# Fitting a two-helix minibinder to a phage connector protein

A surface that mixes hydrophobic side chains with acids and arginines poses a chemical problem: a binder has to cover the greasy parts without stranding charges away from water. Here that surface belongs to a phage gp6-like head-tail connector protein from Alphaproteobacteria, and the binder has 65 residues.

Target: MISLADAKAYIRVDYDDEDLMIERLIAAAGNHLKSIGVNMDADPLPPSVELAQLLLVGHFFDNRDATGATTTSAIDFGVDRLIAPHREQGI

Starting binder: SAEAQRRIDRKKLTAFIQELIRILQSNRRAYRKNIGDGKLAASDKRIIGLLEASIAMLKVQLAAL

Predicted starting complex, target first:
Amino acid sequence: MISLADAKAYIRVDYDDEDLMIERLIAAAGNHLKSIGVNMDADPLPPSVELAQLLLVGHFFDNRDATGATTTSAIDFGVDRLIAPHREQGI
Amino acid sequence: SAEAQRRIDRKKLTAFIQELIRILQSNRRAYRKNIGDGKLAASDKRIIGLLEASIAMLKVQLAAL
Repeated sequence: MISLADAKAYIRVDYDDEDLMIERLIAAAGNHLKSIGVNMDADPLPPSVELAQLLLVGHFFDNRDATGATTTSAIDFGVDRLIAPHREQGI
Repeated sequence: SAEAQRRIDRKKLTAFIQELIRILQSNRRAYRKNIGDGKLAASDKRIIGLLEASIAMLKVQLAAL
């Protein structure tokens, strides 16, 4: 799971006012990856899974006022390619 | 035919993986530019490492197509 500090570094937020929202976005990104078959209980998470989580957080942060429907395009395919090797770690 | 559909799907996947690699390479360059010539913090090193590992994995997927 990516940390708050990692997420803030990636999206270039150097203030604390959005910490609770960013933590919620980290959780939402993780829940999204879990819903599409990623084993989020792995420790450590594979690097491509962590990057997929960061991409989702960045997208959600940039579009926090937008509907979730806009995340089903290139982001979904990019995330899918990043996680493809790790979907079958369960049965 | 199923073979024709597989070829269309492969072509689309190839183009998408190539574009994703270009996007991640661009993100890595922009990320390093925004850090400038300063010292890399631990989170900076992790993010650059995630980008590099992910690009390498995507190149392997592309080569396998």

Every structure and binding outcome here is computed, and nothing is measured. Each round is compared with the reference, the best design so far, and all swaps are in the binder.

## The binder's helices and connecting loop

Round 1 swaps I to A at position 17, I to R at 35 and L to A at 58, and is predicted to bind worse than the start. Trimming hydrophobic side chains from both helices might weaken the fold, but neither design docks reliably enough to tell.

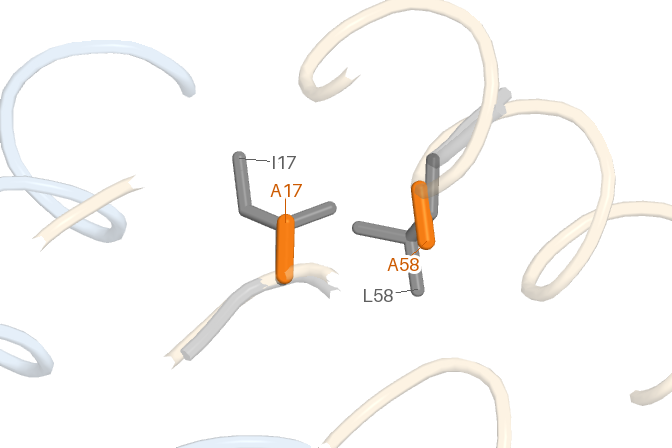
The alanine swaps at 17 and 58, with the old binder overlaid on the new pose, old side chains gray and new ones orange; target residues, blue elsewhere, are too distant to draw. Throughout, dashed lines are the polar contacts of just the one model drawn; a bond that most other predictions lack is treated as absent in the text.

Round 2, Y to Q at position 31 in helix 1 and L to F at 50 in helix 2, also lowers predicted binding. The binder's placement remains uncertain, so contacts offer no explanation.

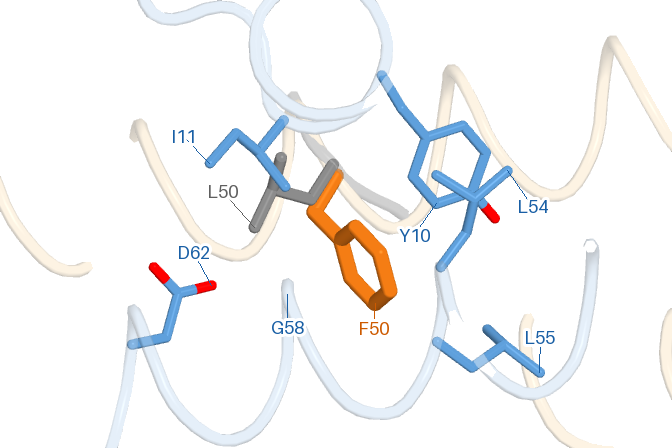
L to F at 50, with the old binder overlaid on the new pose, near target Y10, L54 and L55.

In round 3, K to M at position 12 leaves predicted binding about the same. Helix 1 loses a charge, and the binder still finds no definite seat.

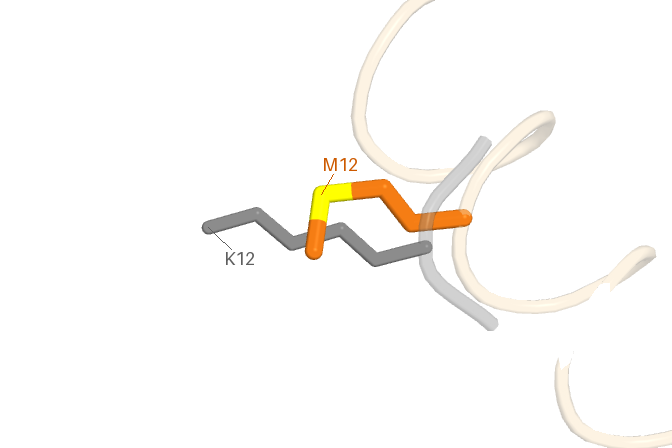
K to M at 12, with no target residue close enough to draw.

Round 4 pairs D to S at position 9 with M to E at 57, again with little predicted change. Removing an acid from helix 1 and adding one to helix 2 leaves docking unresolved, and the start remains the reference.

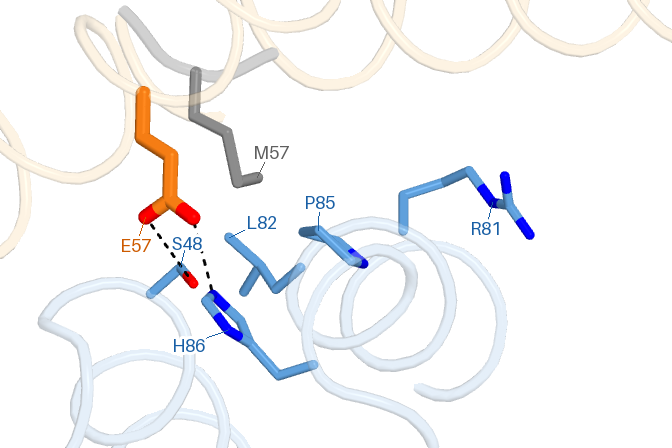
M to E at 57, near target R81, L82 and P85.

Round 5 swaps I to Q at position 23, Y to F at 31 and I to A at 35, and is predicted to bind far better. A credible complex appears, with binder F31 in helix 1, now lacking the hydroxyl, against target Y10. Binder Q23 and the loop's A35 make no lasting target contact. Shedding the isoleucines may discourage competing arrangements, but no swap is isolated. All three enter the reference.

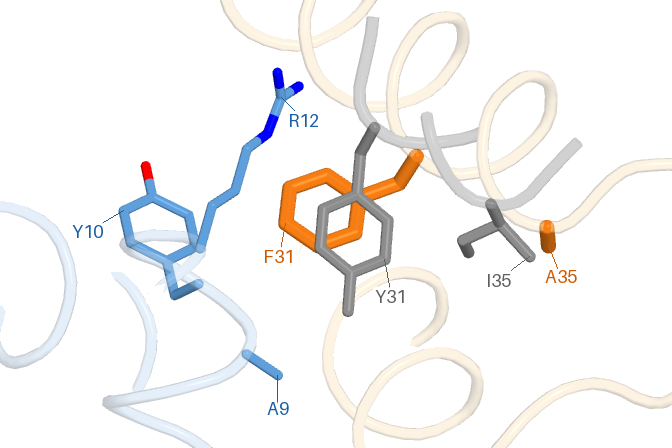
Y to F at 31 and I to A at 35, with target A9, Y10 and R12.

## The hydrophobic face and its charged borders

With N to E at position 27 and M to E at 57, round 6 is predicted to bind far better. Binder residue 27 trades a hydrogen bond to target Y10 for a salt bridge with R12. Binder M57 lies against target L82 and P85, whereas E57 only grazes P85.

Helix 1 also resettles: binder K12 and L13 reach target F77, and binder F16 reaches target L55, while binder L20, L24 and F31 lose contacts. That shift may explain the gain, though neither swap can claim it alone. Both are kept.

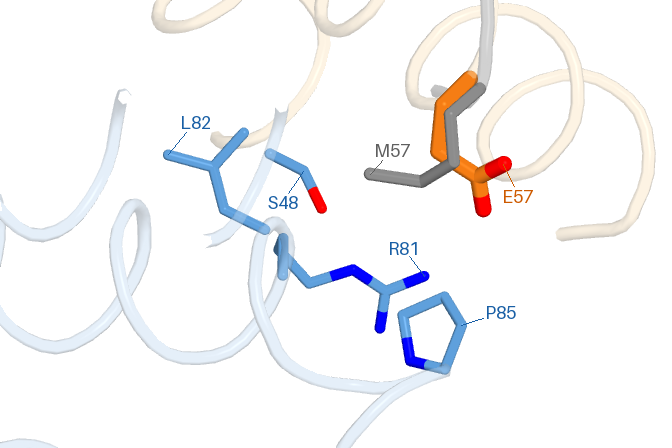
M to E at 57, beside target S48, R81, L82 and P85.

Round 7, R to A at position 46, is predicted to bind about as well. This helix 2 residue gives up salt bridges to target D6 and E50, while binder S43 settles against D6. The bridges seem to add little, perhaps because water solvates these charges comparably well. The reference keeps R46.

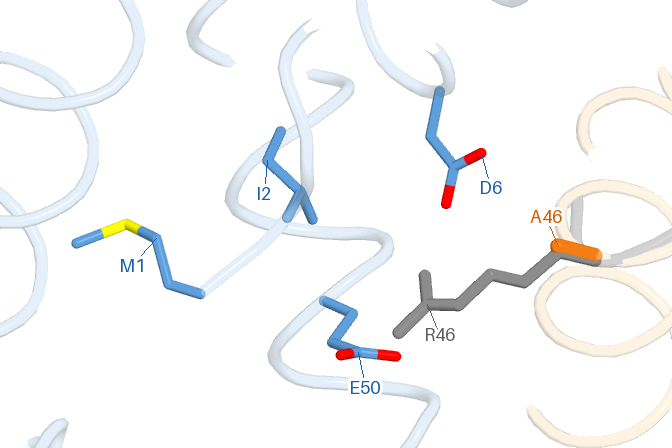
R to A at 46, near target D6 and E50.

Predicted binding is far worse in round 8, after L to Y at position 20, A to S at 53 and L to Y at 58. In the reference, these positions rest on target L51, P47 and the R81/L82 pair, respectively. The variant no longer docks convincingly, plausibly because bulkier or more polar groups fit this face poorly.

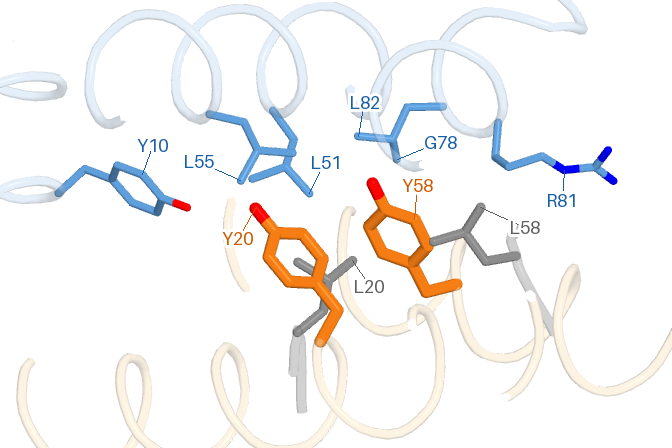
L to Y at 20 and 58, overlaid on the earlier pose, with target L51, L55, R81 and L82.

Round 9 introduces L to W at position 13, I to M at 47 and L to Y at 50, and is likewise predicted to bind far worse. The original residues cover target F77 and R81, A9 and Y10, and P47 and E50, respectively. No dependable placement survives. Crowding by the rings is possible, but the methionine may share the blame.

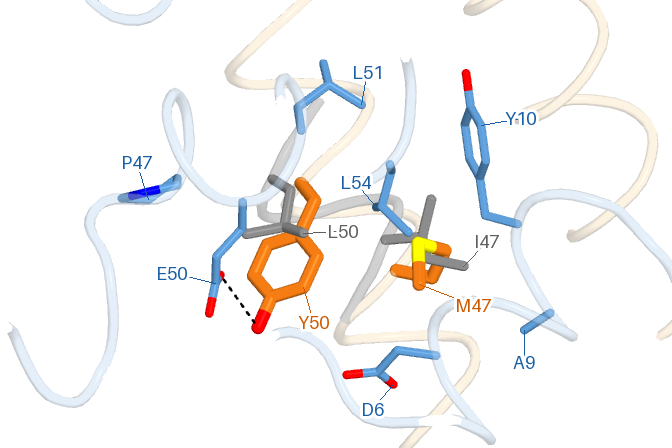
L to Y at 50 and I to M at 47, with target A9, Y10, P47 and E50.

Round 10 combines D to M at position 9, L to H at 13 and S to M at 43, and predicted binding falls sharply. Binder residue 9 loses its faint touch on target F77, which the more polar H13 only brushes. Binder K12 also leaves F77, and binder F16 slides toward it from target L55 and L82. On helix 2, M43 lies across target A5, D6 and A9 without serine's hydrogen bond. Either disturbance could be costly.

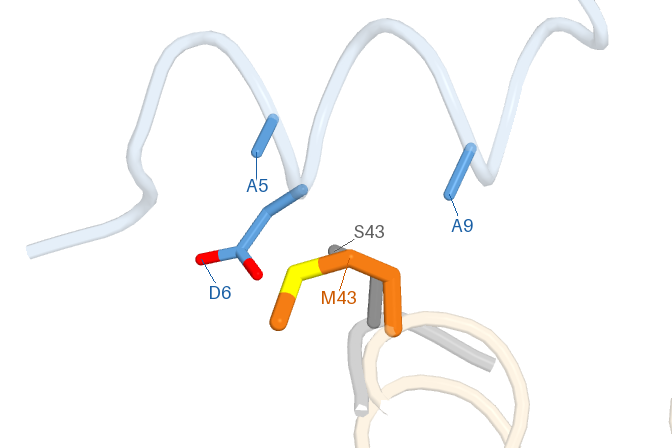
S to M at 43, with target A5, D6 and A9.

In round 11, K to E at position 12, F to H at 16 and L to F at 50 give a design predicted to bind worse. Binder E12 still meets target F77, but binder H16 retains only target G78, losing the leucines that suit a phenyl ring. Binder F50 adds target L54. Target R81 gains a salt bridge from binder D9 but loses a hydrogen bond from Q61. The reduced hydrophobic cover at 16 is a plausible cause.

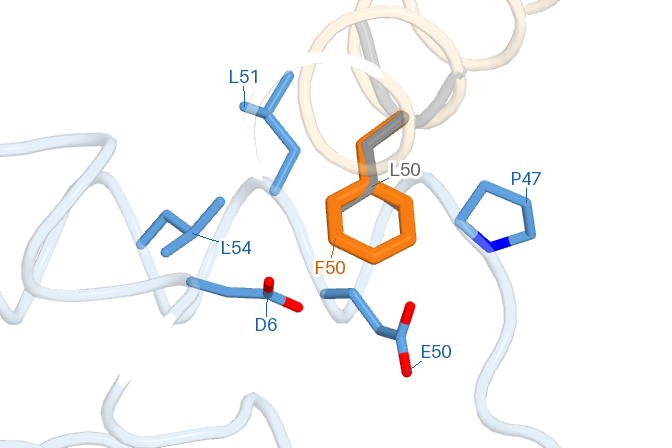
L to F at 50, with target P47, E50 and L54.

Round 12, S to N at position 54 and Q to W at 61, is predicted to bind far worse, with no trustworthy docking. On helix 2, the small S54 skims target P47, S48, L51 and L82, while binder Q61 hydrogen-bonds to target R81, including its backbone. Asparagine may overfill the gap, or tryptophan may fail to replace those bonds.

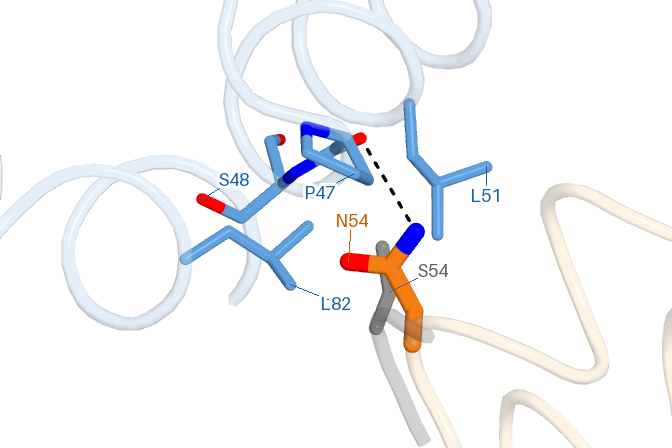
S to N at 54, among target P47, S48, L51 and L82.

## Around target D6, A9 and R12

Round 13 swaps S to R at position 43 and L to F at 50, and the prediction is worse binding. Binder R43 leans on target A5 and A9, giving up the hydrogen bond to D6. As in round 11, binder F50 reaches target L54 and binder R46 loses its bridge to target E50. That bridge looks dispensable from round 7, so poor fit at 43 or 50 seems likelier.

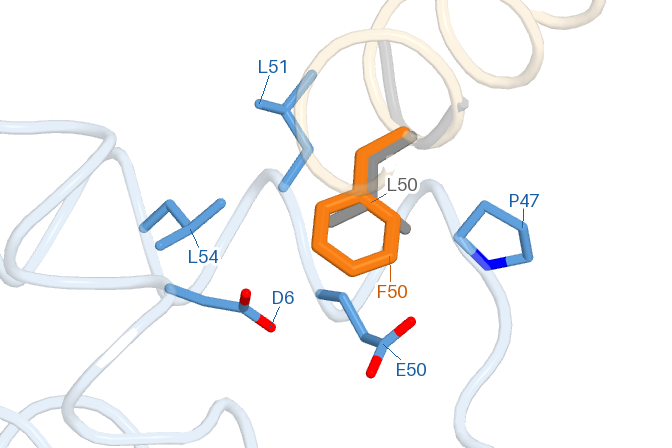
L to F at 50, near target D6, P47, E50 and L54.

E to D at position 27 and R to K at 46 make round 14, which is predicted to bind far worse despite conserving both charges. Binder K46 keeps the bridges to target D6 and E50, but binder D27 loses target R12 and scarcely reaches Y10. Binder K12 again leaves target F77, and binder F16 leaves target L55 and L82. An unpaired acid at 27 may unsettle helix 1, although it is not tested alone.

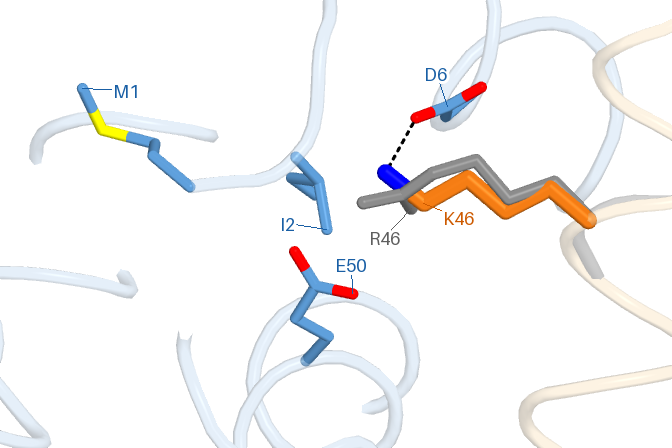
R to K at 46, with target D6 and E50.

Round 15 changes only D to L at position 44 and is predicted to bind better. This helix 2 residue exchanges a salt bridge with target R12 for nonpolar contact with A9, and binder S43 nestles against target D6. Covering alanine's methyl group is apparently worth more than the ion pair. L44 joins the reference.

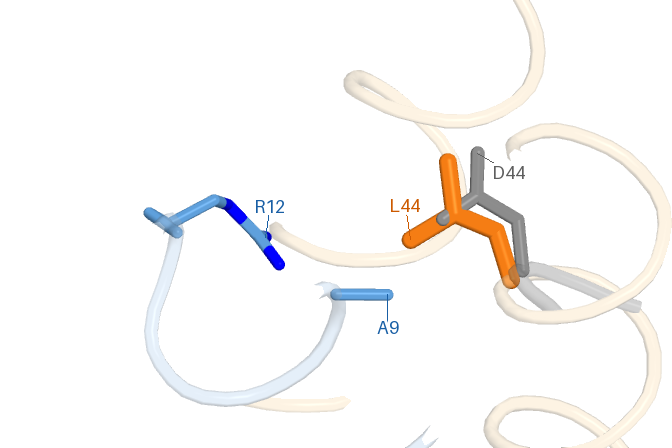
D to L at 44, with target A9 and R12.

Round 16 brings L to Y at position 13, Q to E at 23 and L to K at 50, with essentially unchanged predicted binding. Binder Y13 stays against target F77 and R81, adding a hydrogen bond to R81. Binder E23 preserves the hydrogen bond that Q23 now makes to target Y10. Binder K50 leaves target P47 but pairs with E50. Gains and losses may cancel, and none of the swaps is kept.

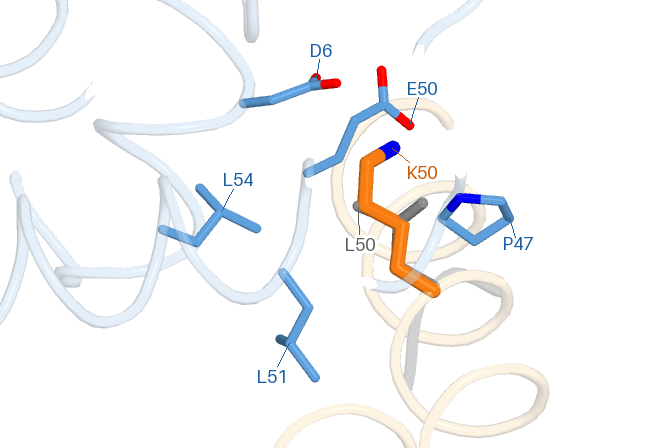
L to K at 50, near target P47 and E50.

In round 17, S to D at position 43 is predicted to bind worse. The serine hydrogen-bonds to target D6, whereas aspartate rests on target A5 and puts a negative charge beside D6. Repulsion and the lost bond are the likely costs.

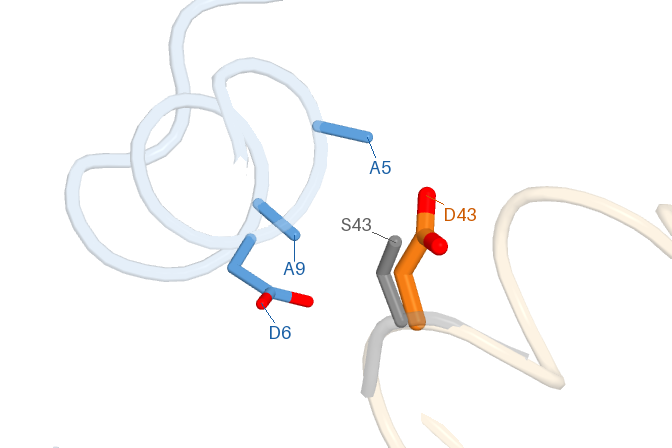
S to D at 43, with target A5, D6 and A9.

Round 18 reverses an earlier swap, E to N at position 27, and predicted binding holds about level. A hydrogen bond to target R12 replaces the salt bridge, and binder Q23 sits more snugly on target Y10. A neutral partner for R12 seems sufficient in this background. The reference retains E27.

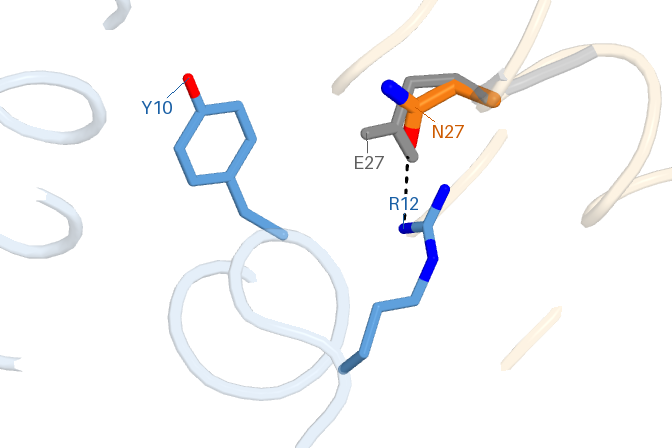
E to N at 27, with target Y10 and R12.

R to N at position 46, in round 19, makes little predicted difference and is not adopted. The salt bridge to target D6 becomes a hydrogen bond, and the result agrees with the tolerance for alanine here.

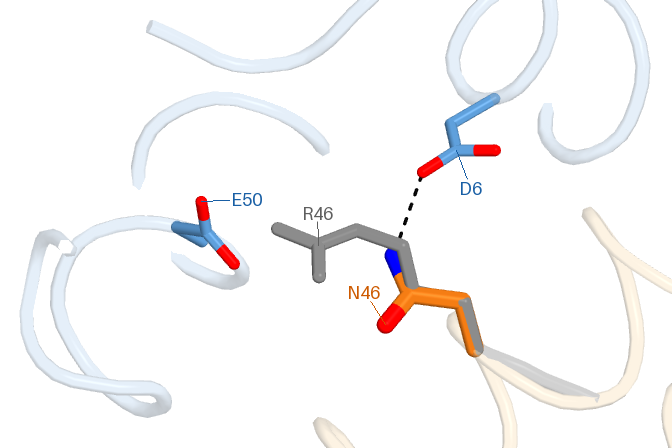
R to N at 46, with target D6 and E50.

## The whole interface

The best design comes from round 15, docks confidently and is predicted to bind far better than the start. It carries Q23, E27, F31, A35, L44 and E57.

Best binder: SAEAQRRIDRKKLTAFIQELIRQLQSERRAFRKNAGDGKLAASLKRIIGLLEASIAELKVQLAAL

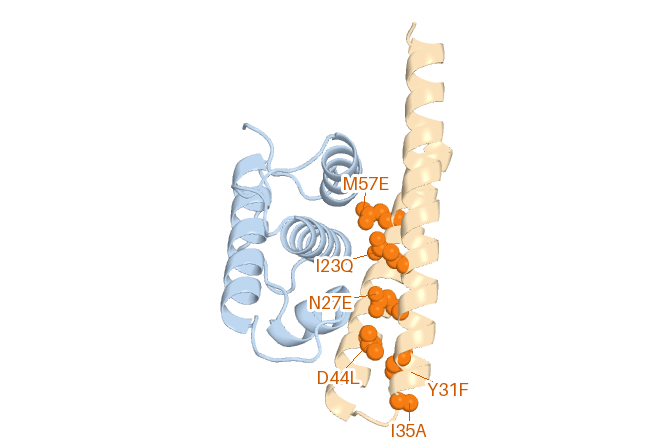
The final complex, with the target pale blue, the binder pale orange and side chains that differ from the start as orange spheres.

The predictions favor a fitted hydrophobic face across both binder helices. Helix 1 places L13 on target F77 and R81, F16 on target L55, G78 and L82, and L20 on target L51. Helix 2 gathers L40, L44 and I47 around target A9, sets L50 and A53 on target P47, and lays L58 on target R81 and L82. Of these, only leucine at 44 is supported by an isolated swap.

Around that face, they favor serine at binder position 43 for target D6, glutamate or asparagine at 27 for target R12, and hydrogen-bonding side chains at 23 and 61 for target Y10 and R81. Salt bridges appear optional at binder positions 27 and 46.

The clearest thing to avoid is aspartate at binder position 43. Combined swaps also argue, less firmly, against aspartate at 27, histidine at 13 or 16, a larger residue at 54, and aromatic rings at 20, 50, 58 or 61.